The target is the YopX protein domain-containing protein from Thermanaerosceptrum fracticalcis.

Target sequence: MSEFNWSVSVLTKTSKKTRSNGRGGRIREIEFRGKRKDNGEWVYGYYYKDVEGTSILYLRPDGSLDRKKVIPKTVGQYIGLKDRHKKKIYKGDIIKVYDFLAIVEDDHITQMGNIKDFCFSFDTMAEIEKEIEIIGNIYENPELLNTAL

Starting minibinder sequence: SEEERKEMIKELKKAAEEVREILEHEELSKEKRRQYIIALLSVYELLDPIEDGFDAVEEFKELMKKVKELKKQ

Co-folded model of the target and the binder:
């Protein structure tokens, strides 16, 4: 019976069609994060890559430029949305959306779960920002990837 | 048609409001609550392409039918 699959098929096709078209008015600052190679802490700023590797660049309070080398796979962009606690949501975050967990990807979220994954655009997530809560990320909380039940 | 498209948008917005109200105020089984949440997000996913003029009449009909069935249970 196909009743359980109607939403997955429809949502997947529709979300791919609508990903490039925002609802207007939303201003998105460009910001990335990455985990520092030297201490594992998050650093926030602009993506920079050279012959020595991947870094995040930012300005110190005194206006001088600083750079921290980061683990390339942990680099993720701010998606332009904040959770219910006003914390910025980045690629790689694990979020709770109402009652389900999801992974934040480059331009959509993917519901973690059951038989089939659902994809929802960031424009859809903007409609329900106050129902979103960051609970971790795939780099620090890999155990959450196994809690689909 | 333009009139048909405007009507679909109106019905989608009304459905979103109704489903949000149900999620906030009604006691629901775990499975029924999950279905309402998916339906709500589906409604928001359809608004953008329909507002942009894409043909999604069949997706609209299927979604409205599902919402109606959920409310009857």
């Amino acid at each position: 019976m196909s009743e359980f699959n109607w939403s997955v098929s429809v949502l997947t096709k529709t979300s791919k069609k609508t990903r490039s078209n925002g609802r207007g008015g939303r201003i998105r600052e460009i910001e990335f994060r990455g985990k520092r190679k030297d201490n594992g802490e998050w650093v926030y700023g602009y993506y920079y890559k050279d012959v020595e590797g991947t870094s995040i660049l930012y300005l110190r309070p005194d206006g001088s430029l600083d750079r921290k080398k980061v683990i390339p796979k942990t680099v993720g962009q701010y998606i332009g949305l904040k959770d219910r606690h006003k914390k910025k949501i980045y690629k790689g975050d694990i979020i709770k959306v109402y009652d389900f967990l999801a992974i934040v990807e480059d331009d959509h979220i993917t519901q973690m779960g059951n038989i089939k994954d659902f994809c929802f655009s960031f424009d859809t997530m903007a409609e329900i920002e106050k129902e979103i809560e960051i609970i971790g990320n795939i780099y620090e909380n890999p155990e959450l990837l196994n809690t689909a039940l | 048609s333009e009139e048909e498209r405007k009507e679909m948008i109106k019905e989608l917005k009304k459905a979103a409001e109704e489903v949000r109200e149900i999620l906030e105020h009604e006691e629901l089984s775990k499975e029924k609550r999950r279905q309402y949440i998916i339906a709500l997000l589906s409604v928001y996913e359809l608004l953008d392409p329909i507002e942009d003029g894409f043909d999604a009449v069949e997706e609209f009909k299927e979604l409205m039918k599902k919402v109606k069935e959920l409310k009857k249970q």

None of these binders was made or tested, so every structure and binding effect here is a prediction.

## Step 1: Arg33Leu, Glu45Ile, Leu47Phe

Q: The template, meaning the best design so far, is initially the starting binder. In its helix 2, Arg33 forms a salt bridge with target Asp99, Glu45 hydrogen-bonds to target Ser121 and Thr124, and Leu47 has no steady partner. What do Arg33Leu, Glu45Ile and Leu47Phe do together?

A: Predicted binding is greatly reduced, and the binder cannot be placed reliably. Losing the polar links may be responsible, though no single change can be blamed.

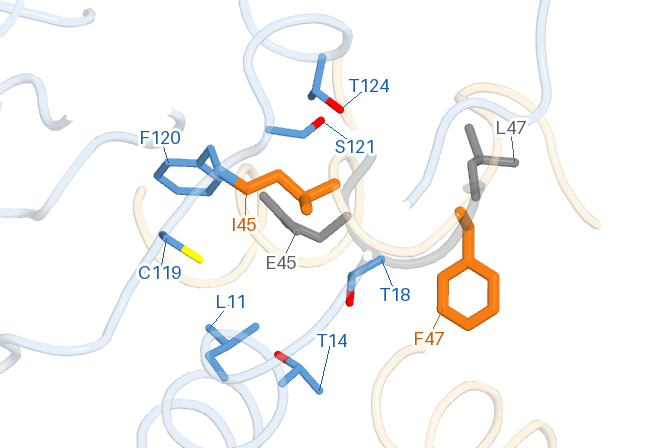
Glu45Ile and Leu47Phe, with old side chains in gray, new ones in orange, and target residues including Phe120, Ser121 and Thr124 in blue. These views use one predicted model apiece and draw its polar contacts as dashes; a bond that most other predictions lack is treated as absent in the text.

## Step 2: Pro49Asp

Q: Binder Pro49, in helix 2, rests against target Thr14 and Thr18. How does Pro49Asp fare?

A: The modelled interaction gets weaker. The aspartate finds no lasting partner and the binder shifts, suggesting that proline helps seat the helix.

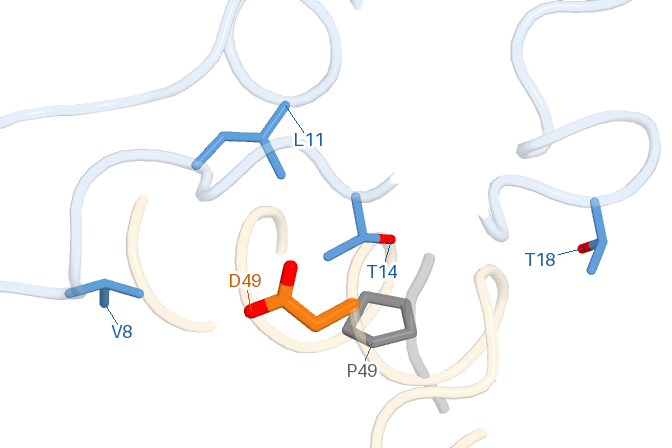
Pro49Asp beside target Thr14 and Thr18.

## Step 3: Gln35Asp, Ser42Phe, Lys66Gln

Q: In binder helix 2, Gln35 has no steady contact and Ser42 touches target Leu11. In helix 3, Lys66 lies against target Trp6. What follows from Gln35Asp, Ser42Phe and Lys66Gln?

A: Predicted binding is improved, and all three changes enter the template. Phe42 nestles among target Trp6, Leu11, Phe118 and Phe120, while binder Asp35, Gln66 and Leu70 reach target Phe4. An aromatic ring plausibly fills this hydrophobic patch better than a small, polar serine, but its contribution is not isolated.

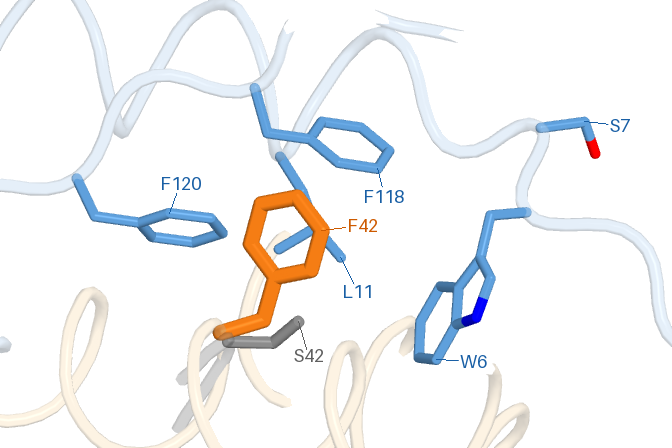
Ser42Phe among target Trp6, Leu11, Phe118 and Phe120.

## Step 4: Pro49Asp

Q: In the new template, Pro49 only grazes target Thr18. What does Pro49Asp do here?

A: It is predicted to be very harmful, despite a new salt bridge to target Arg19. The charge pair apparently cannot make up for losing proline.

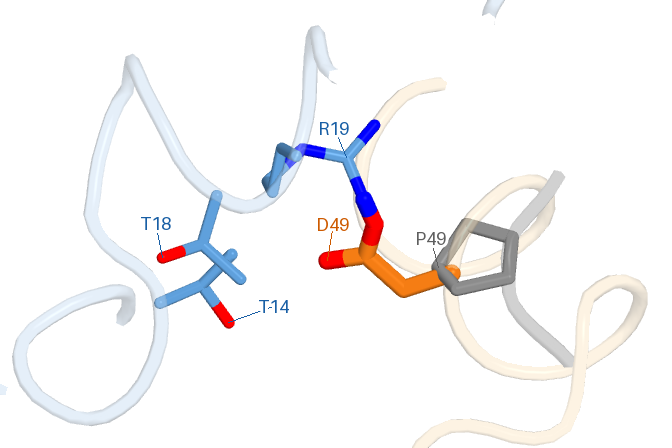
Pro49Asp with target Thr14, Thr18 and Arg19.

## Step 5: Glu45Lys

Q: Binder Glu45 lies against target Phe120 and hydrogen-bonds to target Ser121 and Thr124, including the serine's backbone. What is the effect of Glu45Lys?

A: Predicted binding is sharply reduced, and no dependable arrangement emerges. Glutamate's carboxylate accepts hydrogen bonds whereas lysine's amine donates them, so the network probably cannot form.

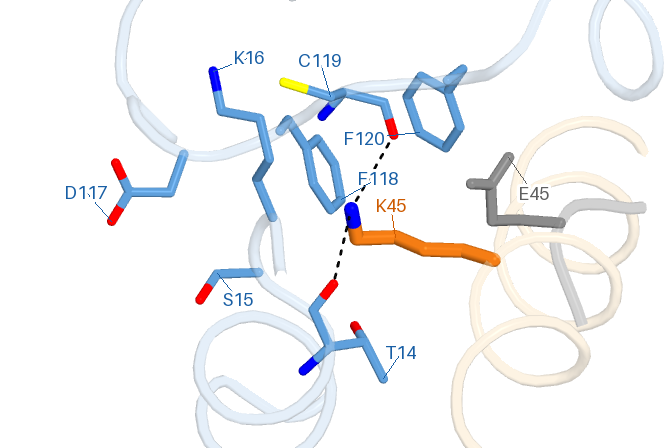
Glu45Lys near target Ser15, Phe118 and Phe120.

## Step 6: Glu45Tyr

Q: Glu45Tyr replaces the same binder glutamate, the partner of target Ser121 and Thr124, with a ring bearing a hydroxyl. What happens?

A: The modelled interaction gets much weaker, leaving the binder's position uncertain. Tyrosine can hydrogen-bond, but is probably too bulky to reproduce the carboxylate's geometry.

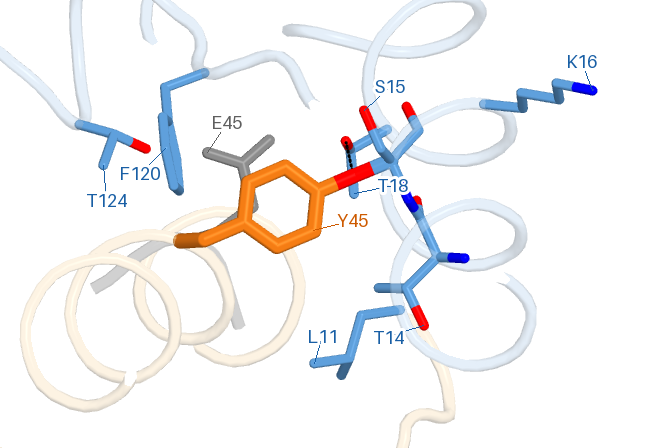
Glu45Tyr near target Leu11, Phe120 and Thr124.

## Step 7: Arg20Lys

Q: Arg20, in binder helix 1, hydrogen-bonds to the backbone of target Glu127. How does Arg20Lys compare?

A: Predicted binding is essentially unchanged, and the template keeps arginine. Lysine makes no steady contact, while binder Leu41 gains packing against target Thr124 and Met125. The lost bond may be minor, or offset by that packing.

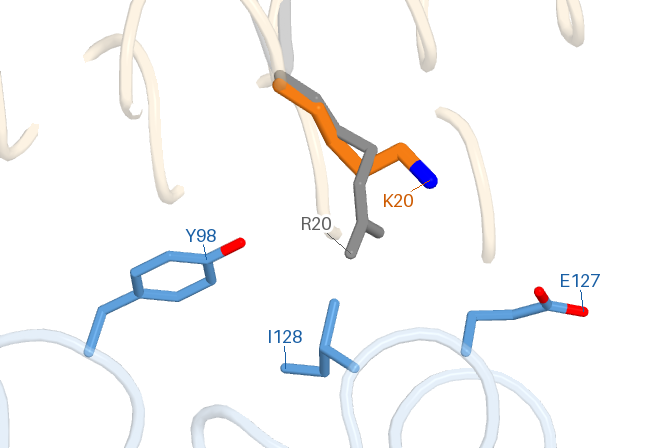
Arg20Lys with target Tyr98, Glu127 and Ile128.

## Step 8: Leu70Met

Q: Leu70, in binder helix 3, touches target Phe4. What comes of Leu70Met?

A: The change is predicted to be harmless, but brings no gain and is not kept. Methionine meets the same ring, so either hydrophobic side chain seems adequate. New links from binder Asp55 and Glu59 to target Lys17 give no evident advantage.

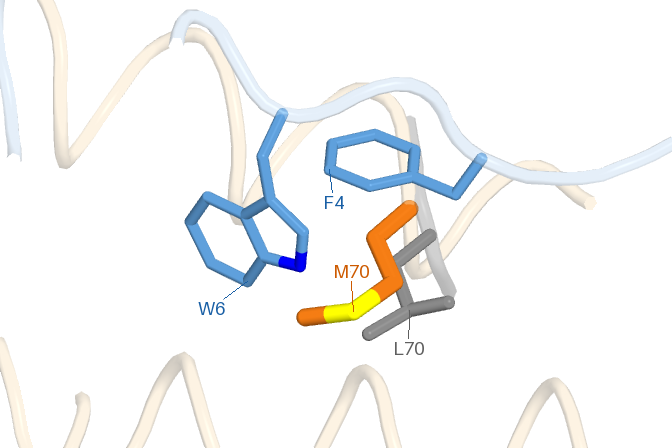
Leu70Met beside target Phe4 and Trp6.

## Step 9: Pro49Ala

Q: Binder Pro49 has only its glancing contact with target Thr18. What does Pro49Ala, a small and uncharged replacement, do?

A: Predicted binding is greatly reduced. Alanine brushes target Thr14, while binder Leu23 and Glu45 lose their packing against target Tyr98 and Phe120, respectively. Since aspartate also fares poorly, proline's effect on backbone shape may matter more than its contacts.

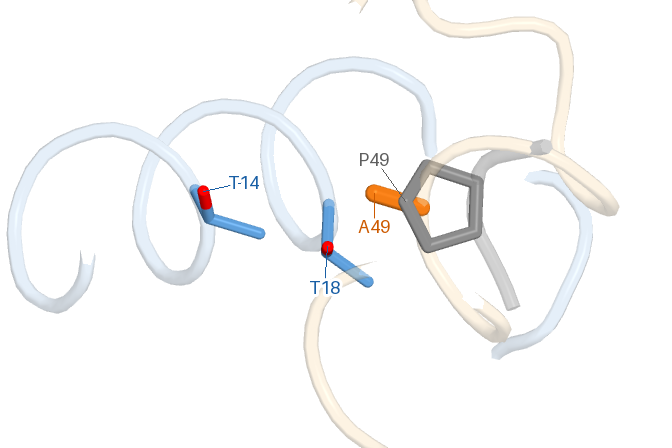
Pro49Ala beside target Thr14 and Thr18.

## Step 10: Leu46Tyr

Q: Leu46, in binder helix 2, just reaches target Thr14. What is the result of Leu46Tyr?

A: The modelled interaction is about as strong as before, so the template stands. Tyrosine lies against target Leu11 and Thr14 and hydrogen-bonds to the former's backbone. Binder Leu41 loses touch with target Ile128, which may cancel the gain.

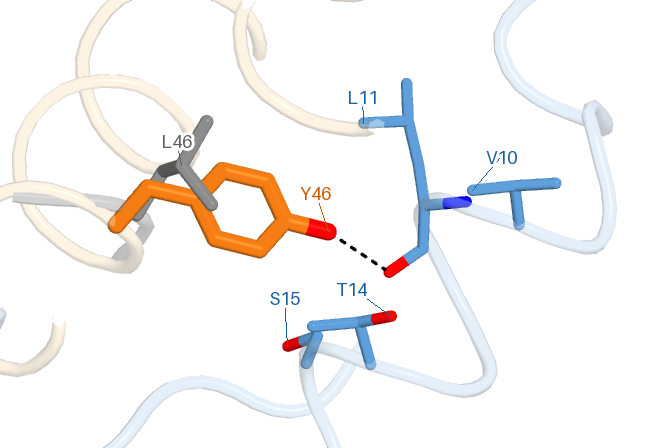
Leu46Tyr with target Leu11 and Thr14.

## Step 11: Arg20Lys, Ile37Val, Tyr44Lys

Q: Binder Arg20 bonds to target Glu127. In helix 2, Ile37 covers target Tyr98, Asp99 and Phe100, and Tyr44 covers target Thr124, Glu127 and Ile128. How do Arg20Lys, Ile37Val and Tyr44Lys fare?

A: Together they are predicted to be very harmful. The binder shifts, both lysines form salt bridges with target Glu127, and Val37 meets target Tyr98, Ile128 and Glu131. Arg20Lys alone is neutral, which points to lost hydrophobic bulk at position 37, 44 or both.

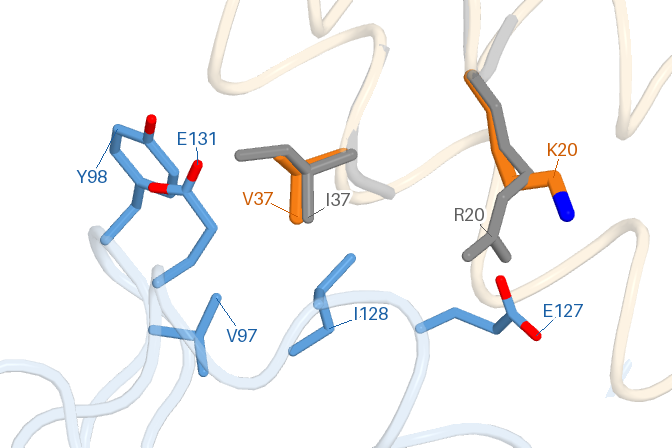
Ile37Val and Arg20Lys near target Tyr98, Glu127 and Ile128, with the old binder overlaid on the new pose.

## Step 12: Arg20Glu, Leu46Val, Asp52Gln

Q: Binder Arg20 bonds to target Glu127, Leu46 skims target Thr14, and Asp52, in helix 2, pairs with target Arg23. What do Arg20Glu, Leu46Val and Asp52Gln bring?

A: The modelled interaction gets far weaker. The binder sits differently, with Glu20 pairing with target Arg19, Val46 grazing target Val8 and Gln52 touching target Ile115. The altered charges may disfavor the earlier placement, though the changes cannot be separated.

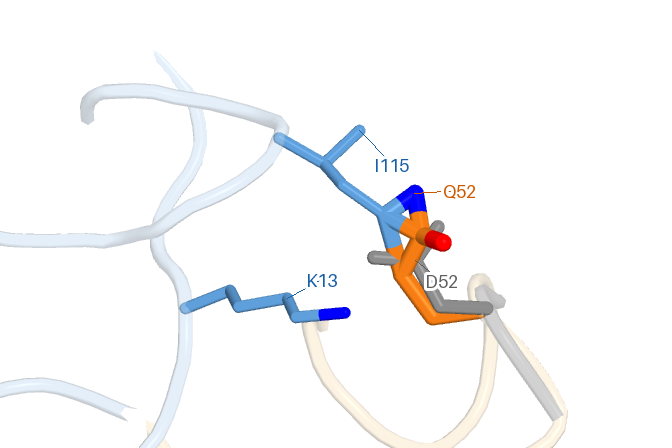
Asp52Gln near target Lys13 and Ile115, with the old binder overlaid on the new pose.

## Step 13: Leu41Asn

Q: Leu41, midway along binder helix 2, sits against target Phe120 and Ile128. What happens with Leu41Asn?

A: Predicted binding is severely reduced, with no trustworthy placement. Asparagine is similar in size but polar, and burying its amide against these hydrophobic residues is probably costly.

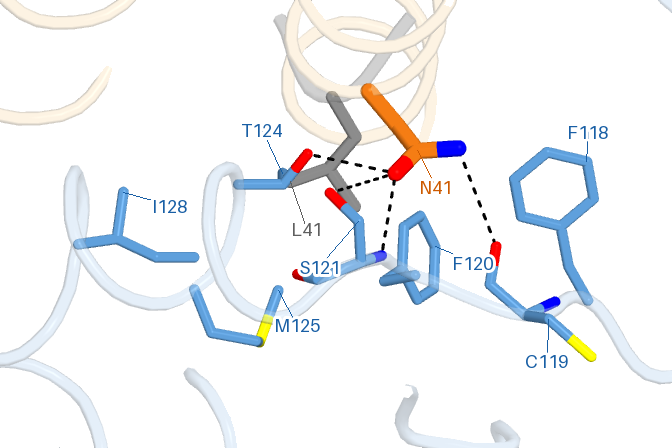
Leu41Asn among target Phe120, Thr124, Met125 and Ile128.

## Step 14: Glu45Ile, Pro49Lys, Phe54Tyr

Q: Binder Glu45 bonds to target Ser121 and Thr124, Pro49 grazes target Thr18, and Phe54, in a binder loop, has no steady partner. What about Glu45Ile, Pro49Lys and Phe54Tyr?

A: The combination is predicted to be harmful. The binder docks differently, with all three new residues against target Phe4 and Lys49 bonding to the backbone of target Leu149. Losing the glutamate and proline plausibly undoes the original fit.

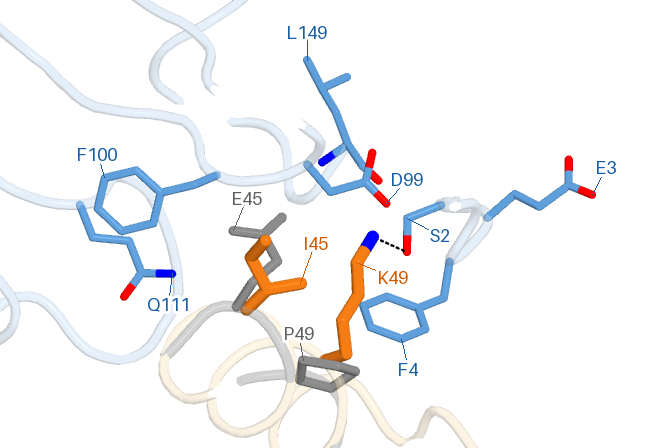
Glu45Ile and Pro49Lys near target Phe4, Phe100 and Leu149, with the old binder overlaid on the new pose.

## Step 15: Glu45Ala

Q: Glu45Ala trims the binder side chain that meets target Phe120, Ser121 and Thr124 to a methyl group. How does the design respond?

A: The modelled interaction becomes much weaker, and no clear docking position remains. Alanine is unlikely to clash, so the missing carboxylate is the likelier cause.

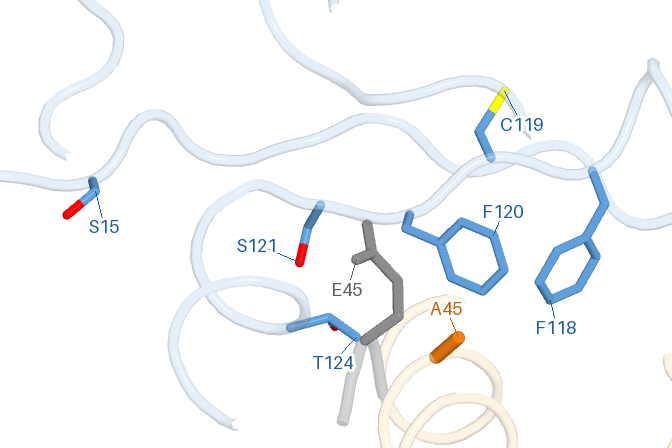
Glu45Ala with target Phe120, Ser121 and Thr124.

## Step 16: Leu40Tyr, Phe54Tyr, Leu70Met

Q: Binder Leu40, in helix 2, leans on target Tyr98, Phe54 lacks a regular contact, and Leu70 touches target Phe4. What do Leu40Tyr, Phe54Tyr and Leu70Met do?

A: Predicted binding is greatly reduced, and the complex is poorly defined. Leu70Met alone is tolerated, so suspicion falls on the tyrosines. Crowding at position 40 is possible but unproven.

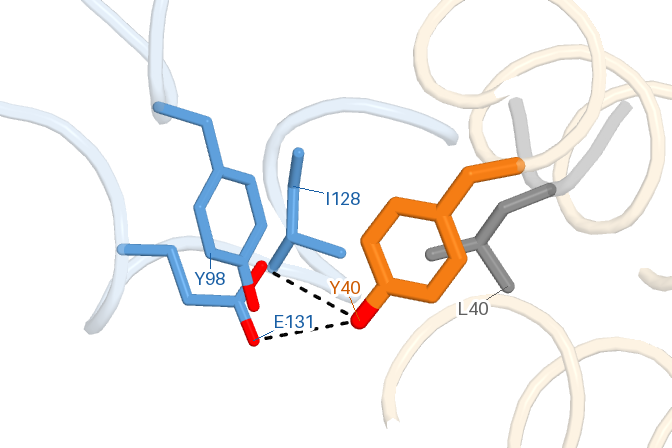
Leu40Tyr near target Tyr98, Ile128 and Glu131.

## Step 17: Glu45Arg

Q: Glu45Arg puts a long, positive side chain where the binder's glutamate bonds to target Ser121 and Thr124. What is the outcome?

A: This change is predicted to be very harmful, and the binder has no reliable position. Like lysine, arginine presumably cannot stand in for a hydrogen-bond acceptor.

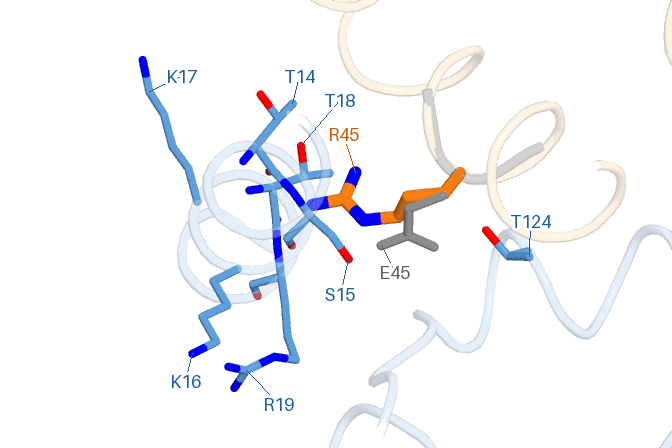
Glu45Arg near target Thr18, Arg19 and Thr124, with the variant overlaid on the template's pose.

## Step 18: Arg34Asn

Q: Arg34, in binder helix 2, lies against target Phe100. What follows from Arg34Asn?

A: The modelled interaction gets stronger, and this design becomes the template. Asparagine has no steady contact to explain the gain. Elsewhere, binder Asp35 gains a hydrogen bond to target Ser2 and binder Leu41 reaches target Thr124 and Met125, so removing arginine may let the helix settle better.

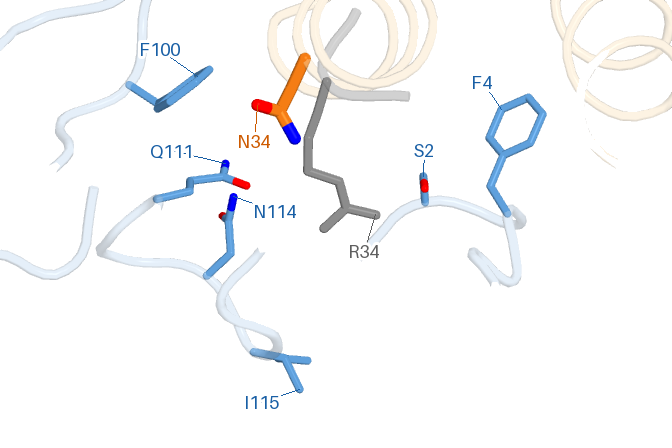
Arg34Asn with target Ser2, Phe100 and Gln111.

## Step 19: Asn34Tyr

Q: The template's Asn34 has no consistent partner on the target. What does Asn34Tyr do?

A: Predicted binding is improved, and the change is kept. Tyrosine rests against target Gln111 and hydrogen-bonds to it, while binder Ile38 gains contact with target Phe120. The ring probably spans a gap that asparagine cannot, without restoring arginine's charge.

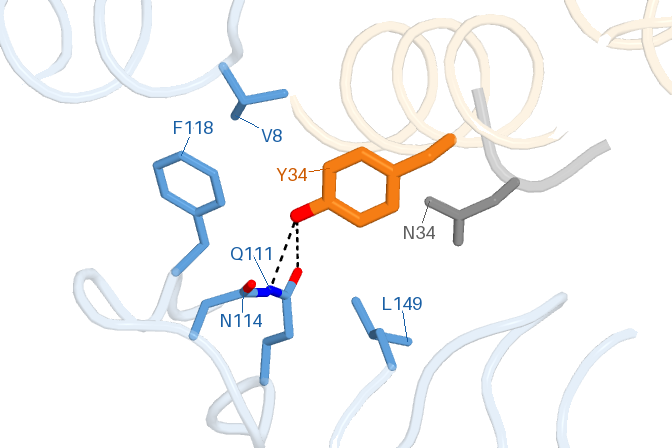
Asn34Tyr with target Gln111, Asn114 and Phe118.

## The resulting design

The best design carries Arg34Tyr, Gln35Asp, Ser42Phe and Lys66Gln. Its interface is confidently modelled, and predicted binding is greatly improved over the start.

Final sequence: SEEERKEMIKELKKAAEEVREILEHEELSKEKRYDYIIALLFVYELLDPIEDGFDAVEEFKELMKQVKELKKQ

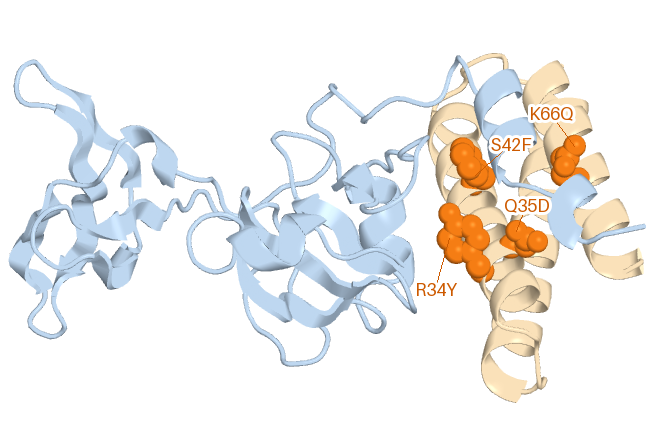
The final complex, with the target in pale blue, the binder in pale orange and side chains that differ from the start as orange spheres.

## What does this target want from a binder?

The predictions favor a helix with a hydrophobic face. Binder Ile38, Leu41 and Phe42 cover the patch around target Phe118 and Phe120, binder Ile37 and Leu40 meet target Tyr98, and binder Tyr44 lies along target Thr124, Glu127 and Ile128. Of these, only Leu41 is examined by a lone change.

They also favor glutamate at binder position 45 to bond with target Ser121 and Thr124, proline at 49, probably for shape, and tyrosine at 34 to reach target Gln111. Positions 20, 46 and 70 tolerate lysine, tyrosine and methionine, respectively.

The predictions argue against replacing binder Glu45 or Pro49, making position 41 polar, or trading hydrophobic packing for extra salt bridges.